The target was a host attachment protein from a Saprospiraceae bacterium, or possibly one domain of it. The site combined a helix face, neighboring strands and loops, and the C-terminal residue, mixing charged and hydrophobic side chains.

Target: MEKKAGVWIDKKKAQLVTFSGENVNIKILESGIETFHPKGGTRSKDVFGPVITVKEKTYLEKEKRQHKKFFEEIFTAIKSMDYLVIMGPALMKKELAKFIDNVNGPKPELLDVQSADSMTENQIVAEIKKAFRHF

Starting nanobody: QVQLQESGGGLVQPGGSLRLSCAASGRIPRNSRYSWFRQAPGKEREFVATALKRPGYIFYADSVQGRFTVSRDNAKNTVYLQMNSLKPEDTAVYYCAIRDLLSDSPDYTYWGQGTQVTVSS

The predicted pose of the binder on its target:
């Protein structure tokens, strides 16, 4: 029996749905990603000066590492599956898809990446089931 | 830029068989999904089958299930559609299409020009 997984993901969390025979298993992973926006209340033209540039570069590197850690945790939970569908409201679904595409070794085959707003647990399960029936 | 070229269409008697090919060239997206569609005169284009990299997961439209077989040669960037037990209802222009799974659009981005399949006695 082929093993199927679906992931609904945004910047705050991922909801992982796996199918094992008749059982549906749901796991929620918090991203731990911090949102940082340099304060531009004065609209300074020197926001990107040498000191601000170093601070911004450090923040971008931290965010990149947080995204990688989040995606690694997701992959660990689904790496044994045969097929994968990814959903979400924004860019995280495609970033996760790119991350998984770059993983070497055994991994599920990505069937689809779909736009999906926030949903209840039951709605997520239904949408993932629908995705595995349609292309 | 991706180019798709279908071939293998033709005229066949009911119960007969045809094998279609779709060769892809150009800058093929890494996360590509290949699919076959068909369009009969006066009808909307309909899904026929999709081929994935893994050989064990293939979707077929109910109308062709058990009669059509899809295969994919990843090294040649080519998808095949083996059509057996053909019926007059299978008469259509058959299209190959590729969807880039990482595109913003849910639609197939690249389409071939199609190959005519006619099932008639």

All structures and binding outcomes here were computed, not measured. Numbering runs sequentially along each chain rather than following an antibody scheme. Replacements were always in the binder, and each mutant was built on and compared with the working design, the best one so far.

## Mutant 1: Arg54Ser, Leu101Asn

Arg54 in CDR2 formed a salt bridge with target Asp82 and touched Tyr83 and Glu109, while Leu101 in CDR3 lay against target Leu110 and Leu111. The pair was predicted to be deleterious. No reliable pose emerged, so shortening either side chain could have been responsible.

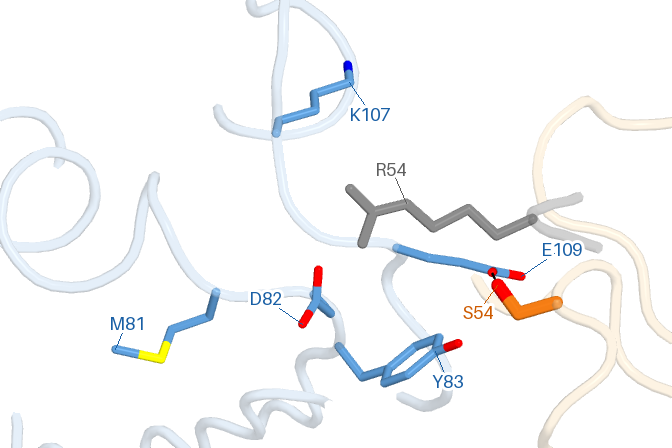
Arg54Ser near target Asp82, Tyr83 and Glu109, with the old side chain gray, the new one orange and target residues blue. Each close-up shows one of several predicted models, with close polar atoms joined by dashes; the text follows the consensus of the predictions, so the two can differ.

## Mutant 2: Leu52Asn, Tyr57Ile

Both CDR2 residues touched target Leu111, and Tyr57 also reached Lys4, Tyr83, Phe132 and Phe135. The calculation was essentially indifferent, and the working design stood. Asn52 still met Leu111, and Ile57 kept Tyr83, Leu111 and Phe135, suggesting that the tyrosine's lost hydrogen bonds were dispensable.

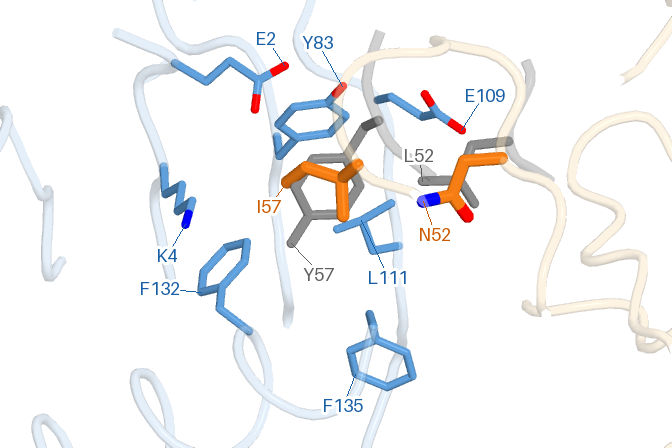
Tyr57Ile and Leu52Asn with target Tyr83, Leu111 and Phe135.

## Mutant 3: Arg33Lys, Ser103Leu

Arg33 in CDR1 hydrogen-bonded to the backbone of target Leu111 and touched Phe135; Ser103's backbone bonded to target Lys94. This mutant was predicted to be neutral and was not kept. Lys33 traded its hydrogen bond for a salt bridge with target Asp112, perhaps an even exchange, and Leu103 preserved the backbone bond.

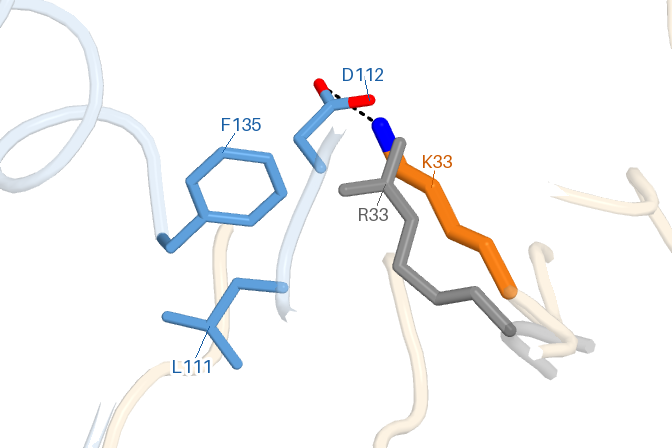
Arg33Lys with target Leu111, Asp112 and Phe135.

## Mutant 4: Tyr57Phe

This removed only the hydroxyl from Tyr57, which lay among target Lys4, Tyr83, Leu111 and Phe135 and bonded to Phe132's backbone. The replacement was predicted to improve binding and entered the working design. Yet Phe57 had no consistent target contact, and binder Phe59 lost two partners, so the contacts did not explain the gain.

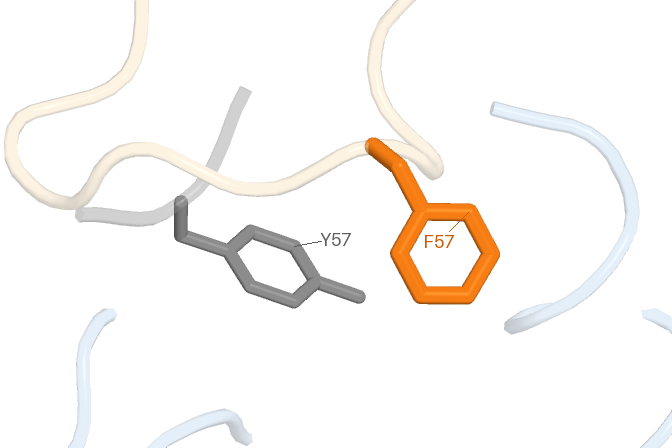
Tyr57Phe, with the old binder overlaid on the new pose and no target residue near enough to draw.

## Mutant 5: Asn31Leu, Arg54Lys

Asn31 in CDR1 touched target Asp101 on the helix, and Arg54 paired with target Asp82. The calculation strongly favored this mutant, and both replacements were carried forward. Leu31 covered target Ala97 as well as Asp101. Lys54 gave up the salt bridge but lay along target Asp82, Tyr83 and Glu109, with hydrogen bonds involving the backbone at Tyr83, Lys107 and Glu109. Better helix packing, a better-seated CDR2, or both could have contributed.

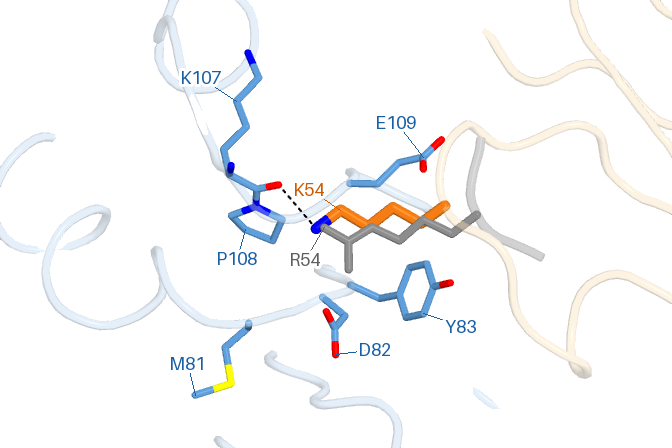
Arg54Lys with target Asp82, Tyr83, Lys107 and Glu109.

## Mutant 6: Arg33Tyr

Arg33 donated a hydrogen bond to the backbone of target Leu111. With tyrosine there, the nanobody was far less likely to bind, by the model. The ring reached target Phe135, but the hydrogen bond vanished and binder residues 52 and 53 lost hold of target Glu109. This spot beside target Asp112 probably suited a flexible cation better than a rigid ring.

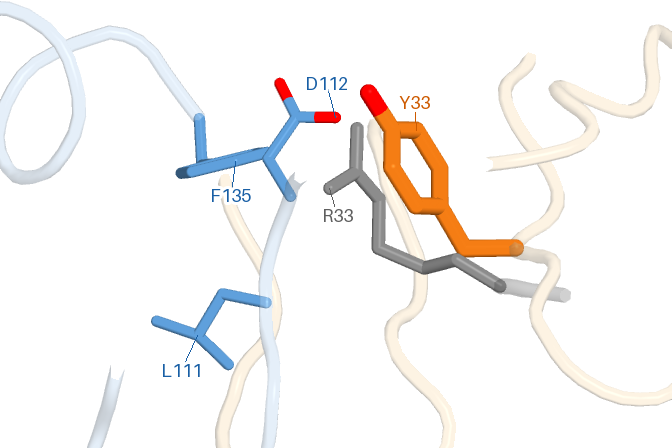
Arg33Tyr with target Leu111, Asp112 and Phe135.

## Mutant 7: Leu52Lys, Lys54Trp

Leu52 rested on target Glu109 and Leu111, while Lys54 spanned target Asp82, Tyr83, Lys107 and Glu109. The mutant badly underperformed in silico. Each new residue touched only Glu109. Lost hydrophobic packing and lost hydrogen bonds were both plausible causes.

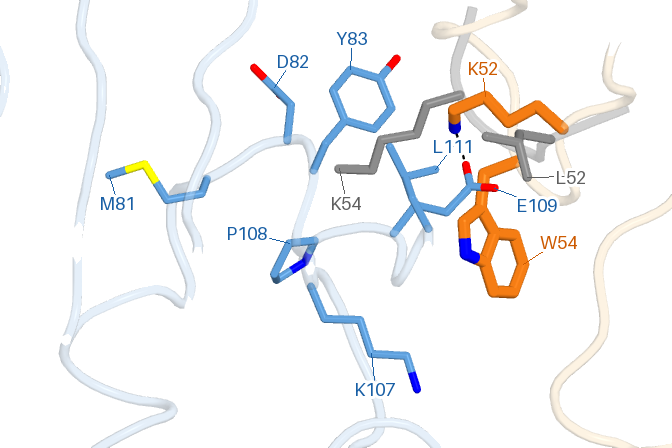
Lys54Trp and Leu52Lys with target Asp82, Tyr83, Glu109 and Leu111.

## Mutant 8: Arg30Lys, Leu31Asn

Arg30 formed a salt bridge with target Asp101, and Leu31 sat against Ala97 and Asp101. Together the replacements were predicted to impair binding severely. Lys30 kept the bridge, whereas Asn31 only grazed the target, making the missing leucine the likelier cause.

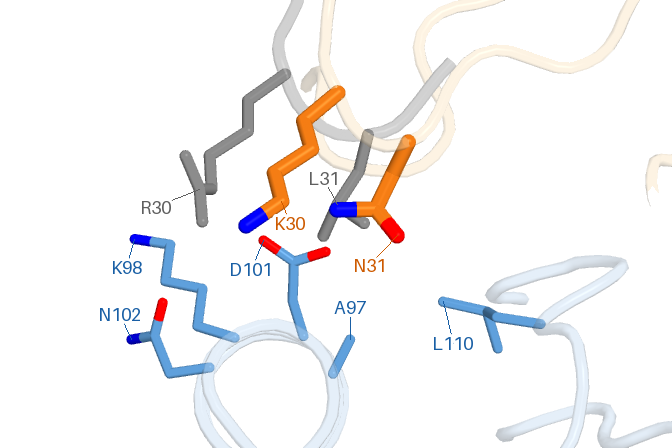
Leu31Asn and Arg30Lys with target Ala97, Asp101 and Leu110.

## Mutant 9: Leu52Asp, Phe57Leu

Leu52 contacted target Glu109 and Leu111; Phe57 merely brushed target Glu2. The calculation heavily disfavored the pair. Although Leu57 found target Tyr83 and Leu111, Asp52 put a negative charge beside Glu109. Repulsion may explain why binder Lys53 also let go of that glutamate.

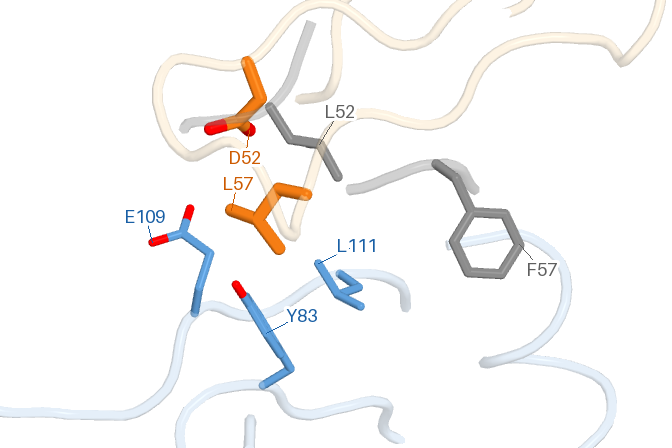
Phe57Leu and Leu52Asp near target Tyr83, Glu109 and Leu111, with the old binder overlaid on the new pose.

## Mutant 10: Leu31Asn, Phe57Lys

Leu31 covered target Ala97 and Asp101, while Phe57 had little contact. This combination was predicted to be highly deleterious. Lys57 gained a salt bridge with target Glu2 and touched Tyr83, but Asn31 again hardly reached the helix. The repeat pointed toward Leu31's importance without isolating it.

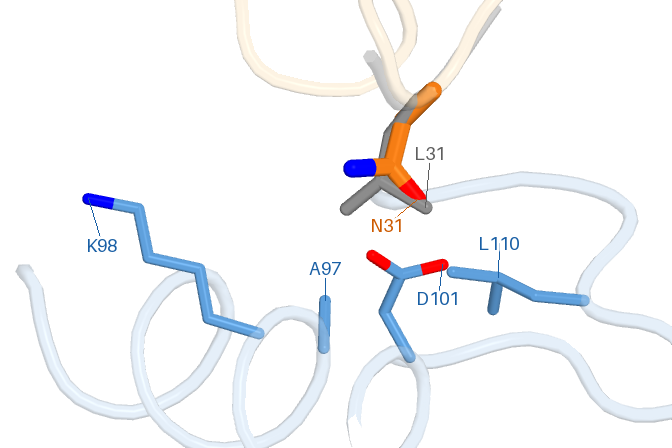
Leu31Asn with target Ala97, Lys98 and Asp101.

## Mutant 11: Arg30Pro, Leu52Gly

Arg30 paired with target Asp101, and Leu52 lay on Glu109 and Leu111. By the model, this mutant was much less likely to bind. Both new residues made only marginal contact, and binder Lys54 left target Asp82 and Tyr83. Glycine may have left CDR2 unsupported, though proline could also have distorted CDR1.

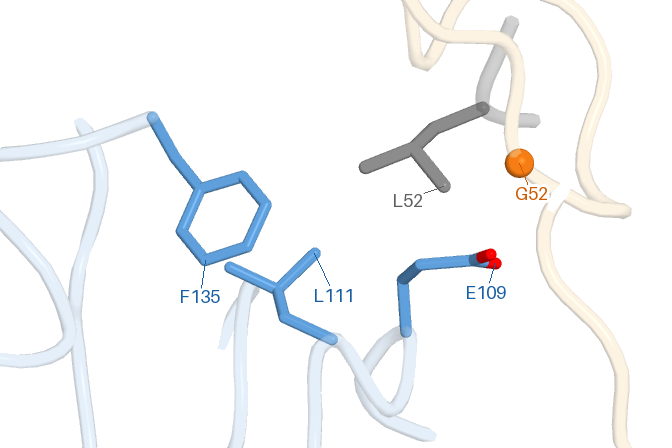
Leu52Gly with target Glu109, Leu111 and Phe135.

## Mutant 12: Leu52Arg

Here Leu52, against target Glu109 and Leu111, was replaced alone. Arginine underperformed in silico. It kept both partners and added target Phe135, but made no salt bridge, and binder Lys53 and Lys54 lost contacts. The longer, charged side chain probably unsettled the loop.

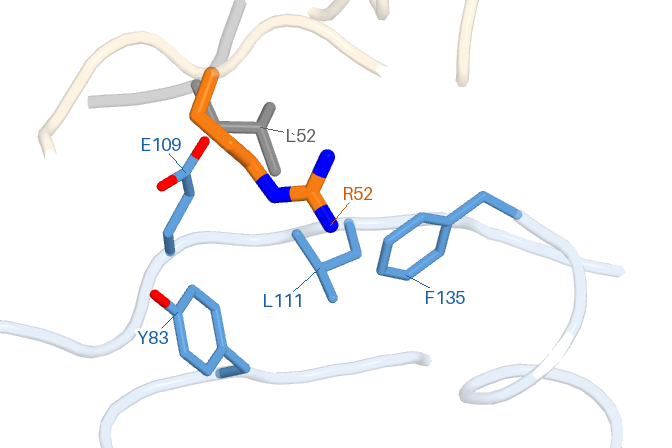
Leu52Arg with target Glu109, Leu111 and Phe135.

## Mutant 13: Leu31Asp, Phe59Tyr

Leu31 touched target Ala97 and Asp101, and Phe59 in CDR2 met target Tyr83 and Phe135. The mutant was strongly disfavored by the calculation, which gave no trustworthy pose. A carboxylate facing Asp101 was a plausible liability, but the tyrosine could have shared the blame.

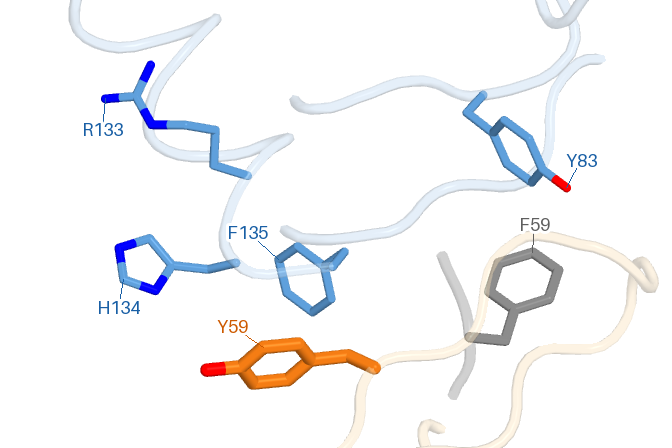
Phe59Tyr with target Tyr83, Arg133 and Phe135.

## Mutant 14: Phe59Tyr, Asp104Ser

Phe59 contacted target Tyr83 and Phe135, while Asp104 in CDR3 formed a salt bridge with target Lys94. The pair was predicted to impair binding. Tyr59 left its aromatic partners for target Phe132 and Arg133, bonding to Phe132's backbone, and Ser104 kept only a hydrogen bond to Lys94. Either shift could have been costly.

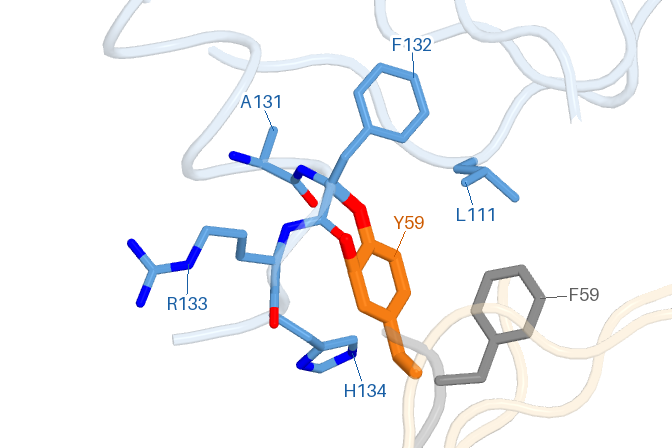
Phe59Tyr near target Phe132 and Arg133, with the old binder overlaid on the new pose.

## Mutant 15: Leu52Pro, Phe59Met

Leu52 and Phe59 together covered target Glu109, Leu111, Tyr83 and Phe135. Replacing them was predicted to be deleterious. Pro52 scarcely reached its partners and Met59 retained only Phe135, suggesting thinner coverage of this largely hydrophobic patch.

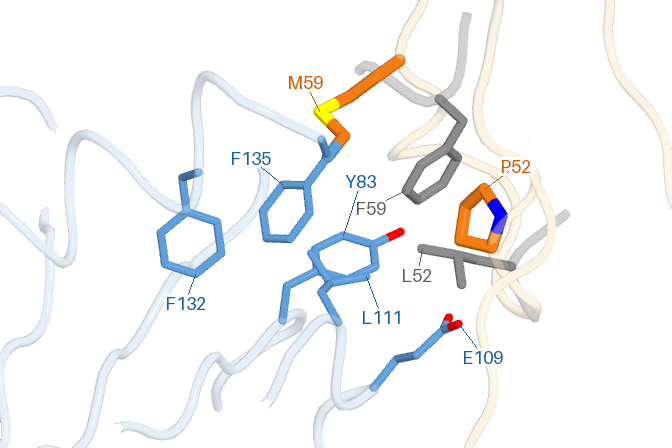
Phe59Met and Leu52Pro with target Tyr83, Glu109, Leu111 and Phe135.

## Mutant 16: Arg30Gly

This removed the side chain that formed a salt bridge with target Asp101. Predicted binding was about unchanged, and the working design kept its arginine. Gly30 made almost no contact, so the bridge apparently added little, as is common for ion pairs exposed to water.

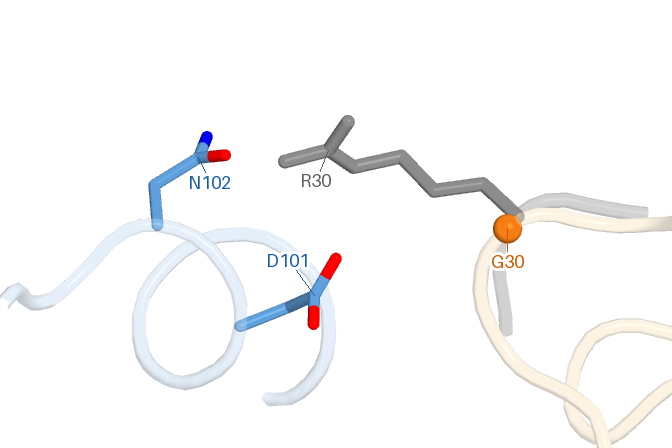
Arg30Gly with target Asp101 and Asn102.

## Mutant 17: Arg33Lys, Ile58Thr

Arg33 bonded to the backbone of target Leu111, and Ile58 in CDR2 only skimmed target Glu2 and Phe135. The mutant outperformed the working design in silico, and both replacements were kept. Lys33 retained the hydrogen bond and added a salt bridge with target Asp112, while Thr58 had no lasting contact. Binder Lys53 also gained a bridge to target Asp101. The added ion pairs may have helped, but Arg33Lys had appeared in a neutral mutant earlier, and neither replacement was tested alone.

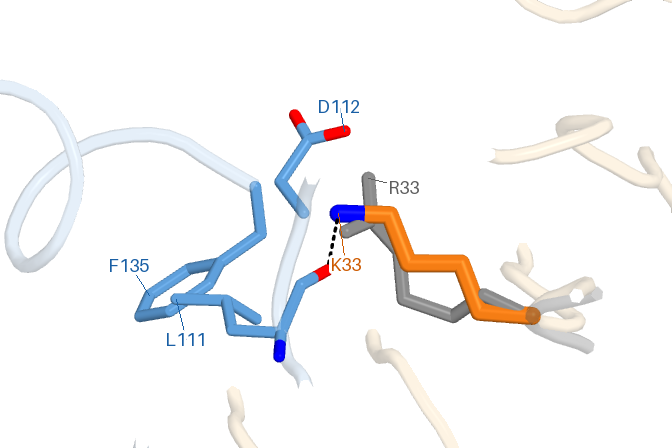
Arg33Lys with target Leu111, Asp112 and Phe135.

## The resulting design

Mutant 17 was the best overall, carrying Asn31Leu, Arg33Lys, Arg54Lys, Tyr57Phe and Ile58Thr. It had a confidently modelled interface and was predicted to bind far better than the starting nanobody.

Final sequence: QVQLQESGGGLVQPGGSLRLSCAASGRIPRLSKYSWFRQAPGKEREFVATALKKPGFTFYADSVQGRFTVSRDNAKNTVYLQMNSLKPEDTAVYYCAIRDLLSDSPDYTYWGQGTQVTVSS

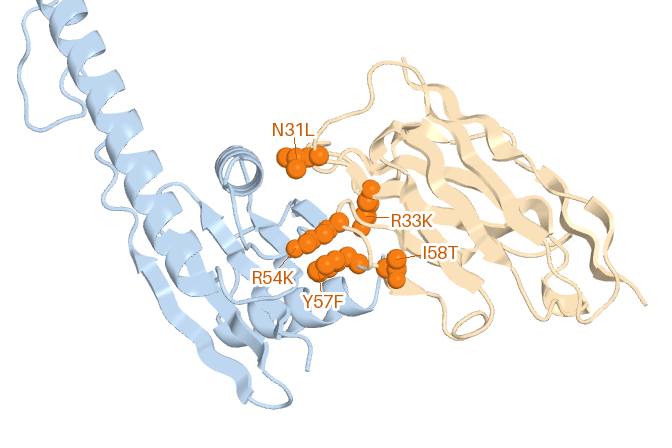
The whole final complex, with the target pale blue, the binder pale orange and side chains differing from the start as orange spheres.

## What the target wanted

The predictions favored hydrophobic coverage of two areas: binder Leu31 on the helix at target Ala97, and Leu52 and Phe59 on the patch formed by target Tyr83, Leu111 and Phe135. At binder position 57, phenylalanine was preferred to tyrosine for unclear reasons.

Around these, the favored design placed flexible cations by the target's acidic residues and exposed backbone: Lys33 and Arg99 at target Asp112, Lys53 at Asp101, and Lys54 along Glu109. In CDR3, Leu101 lay on target Leu110, Leu102 met Lys94 and Lys98, and Asp104 paired with Lys94, though none was tested individually. The salt bridge from binder Arg30 appeared optional.

The calculations argued most directly against tyrosine at binder position 33 and arginine at 52. Paired replacements also warned against acids at 31 or 52, where they would face target carboxylates, as well as asparagine at 31, glycine or proline at 52, serine or tryptophan at 54, and giving up Phe59.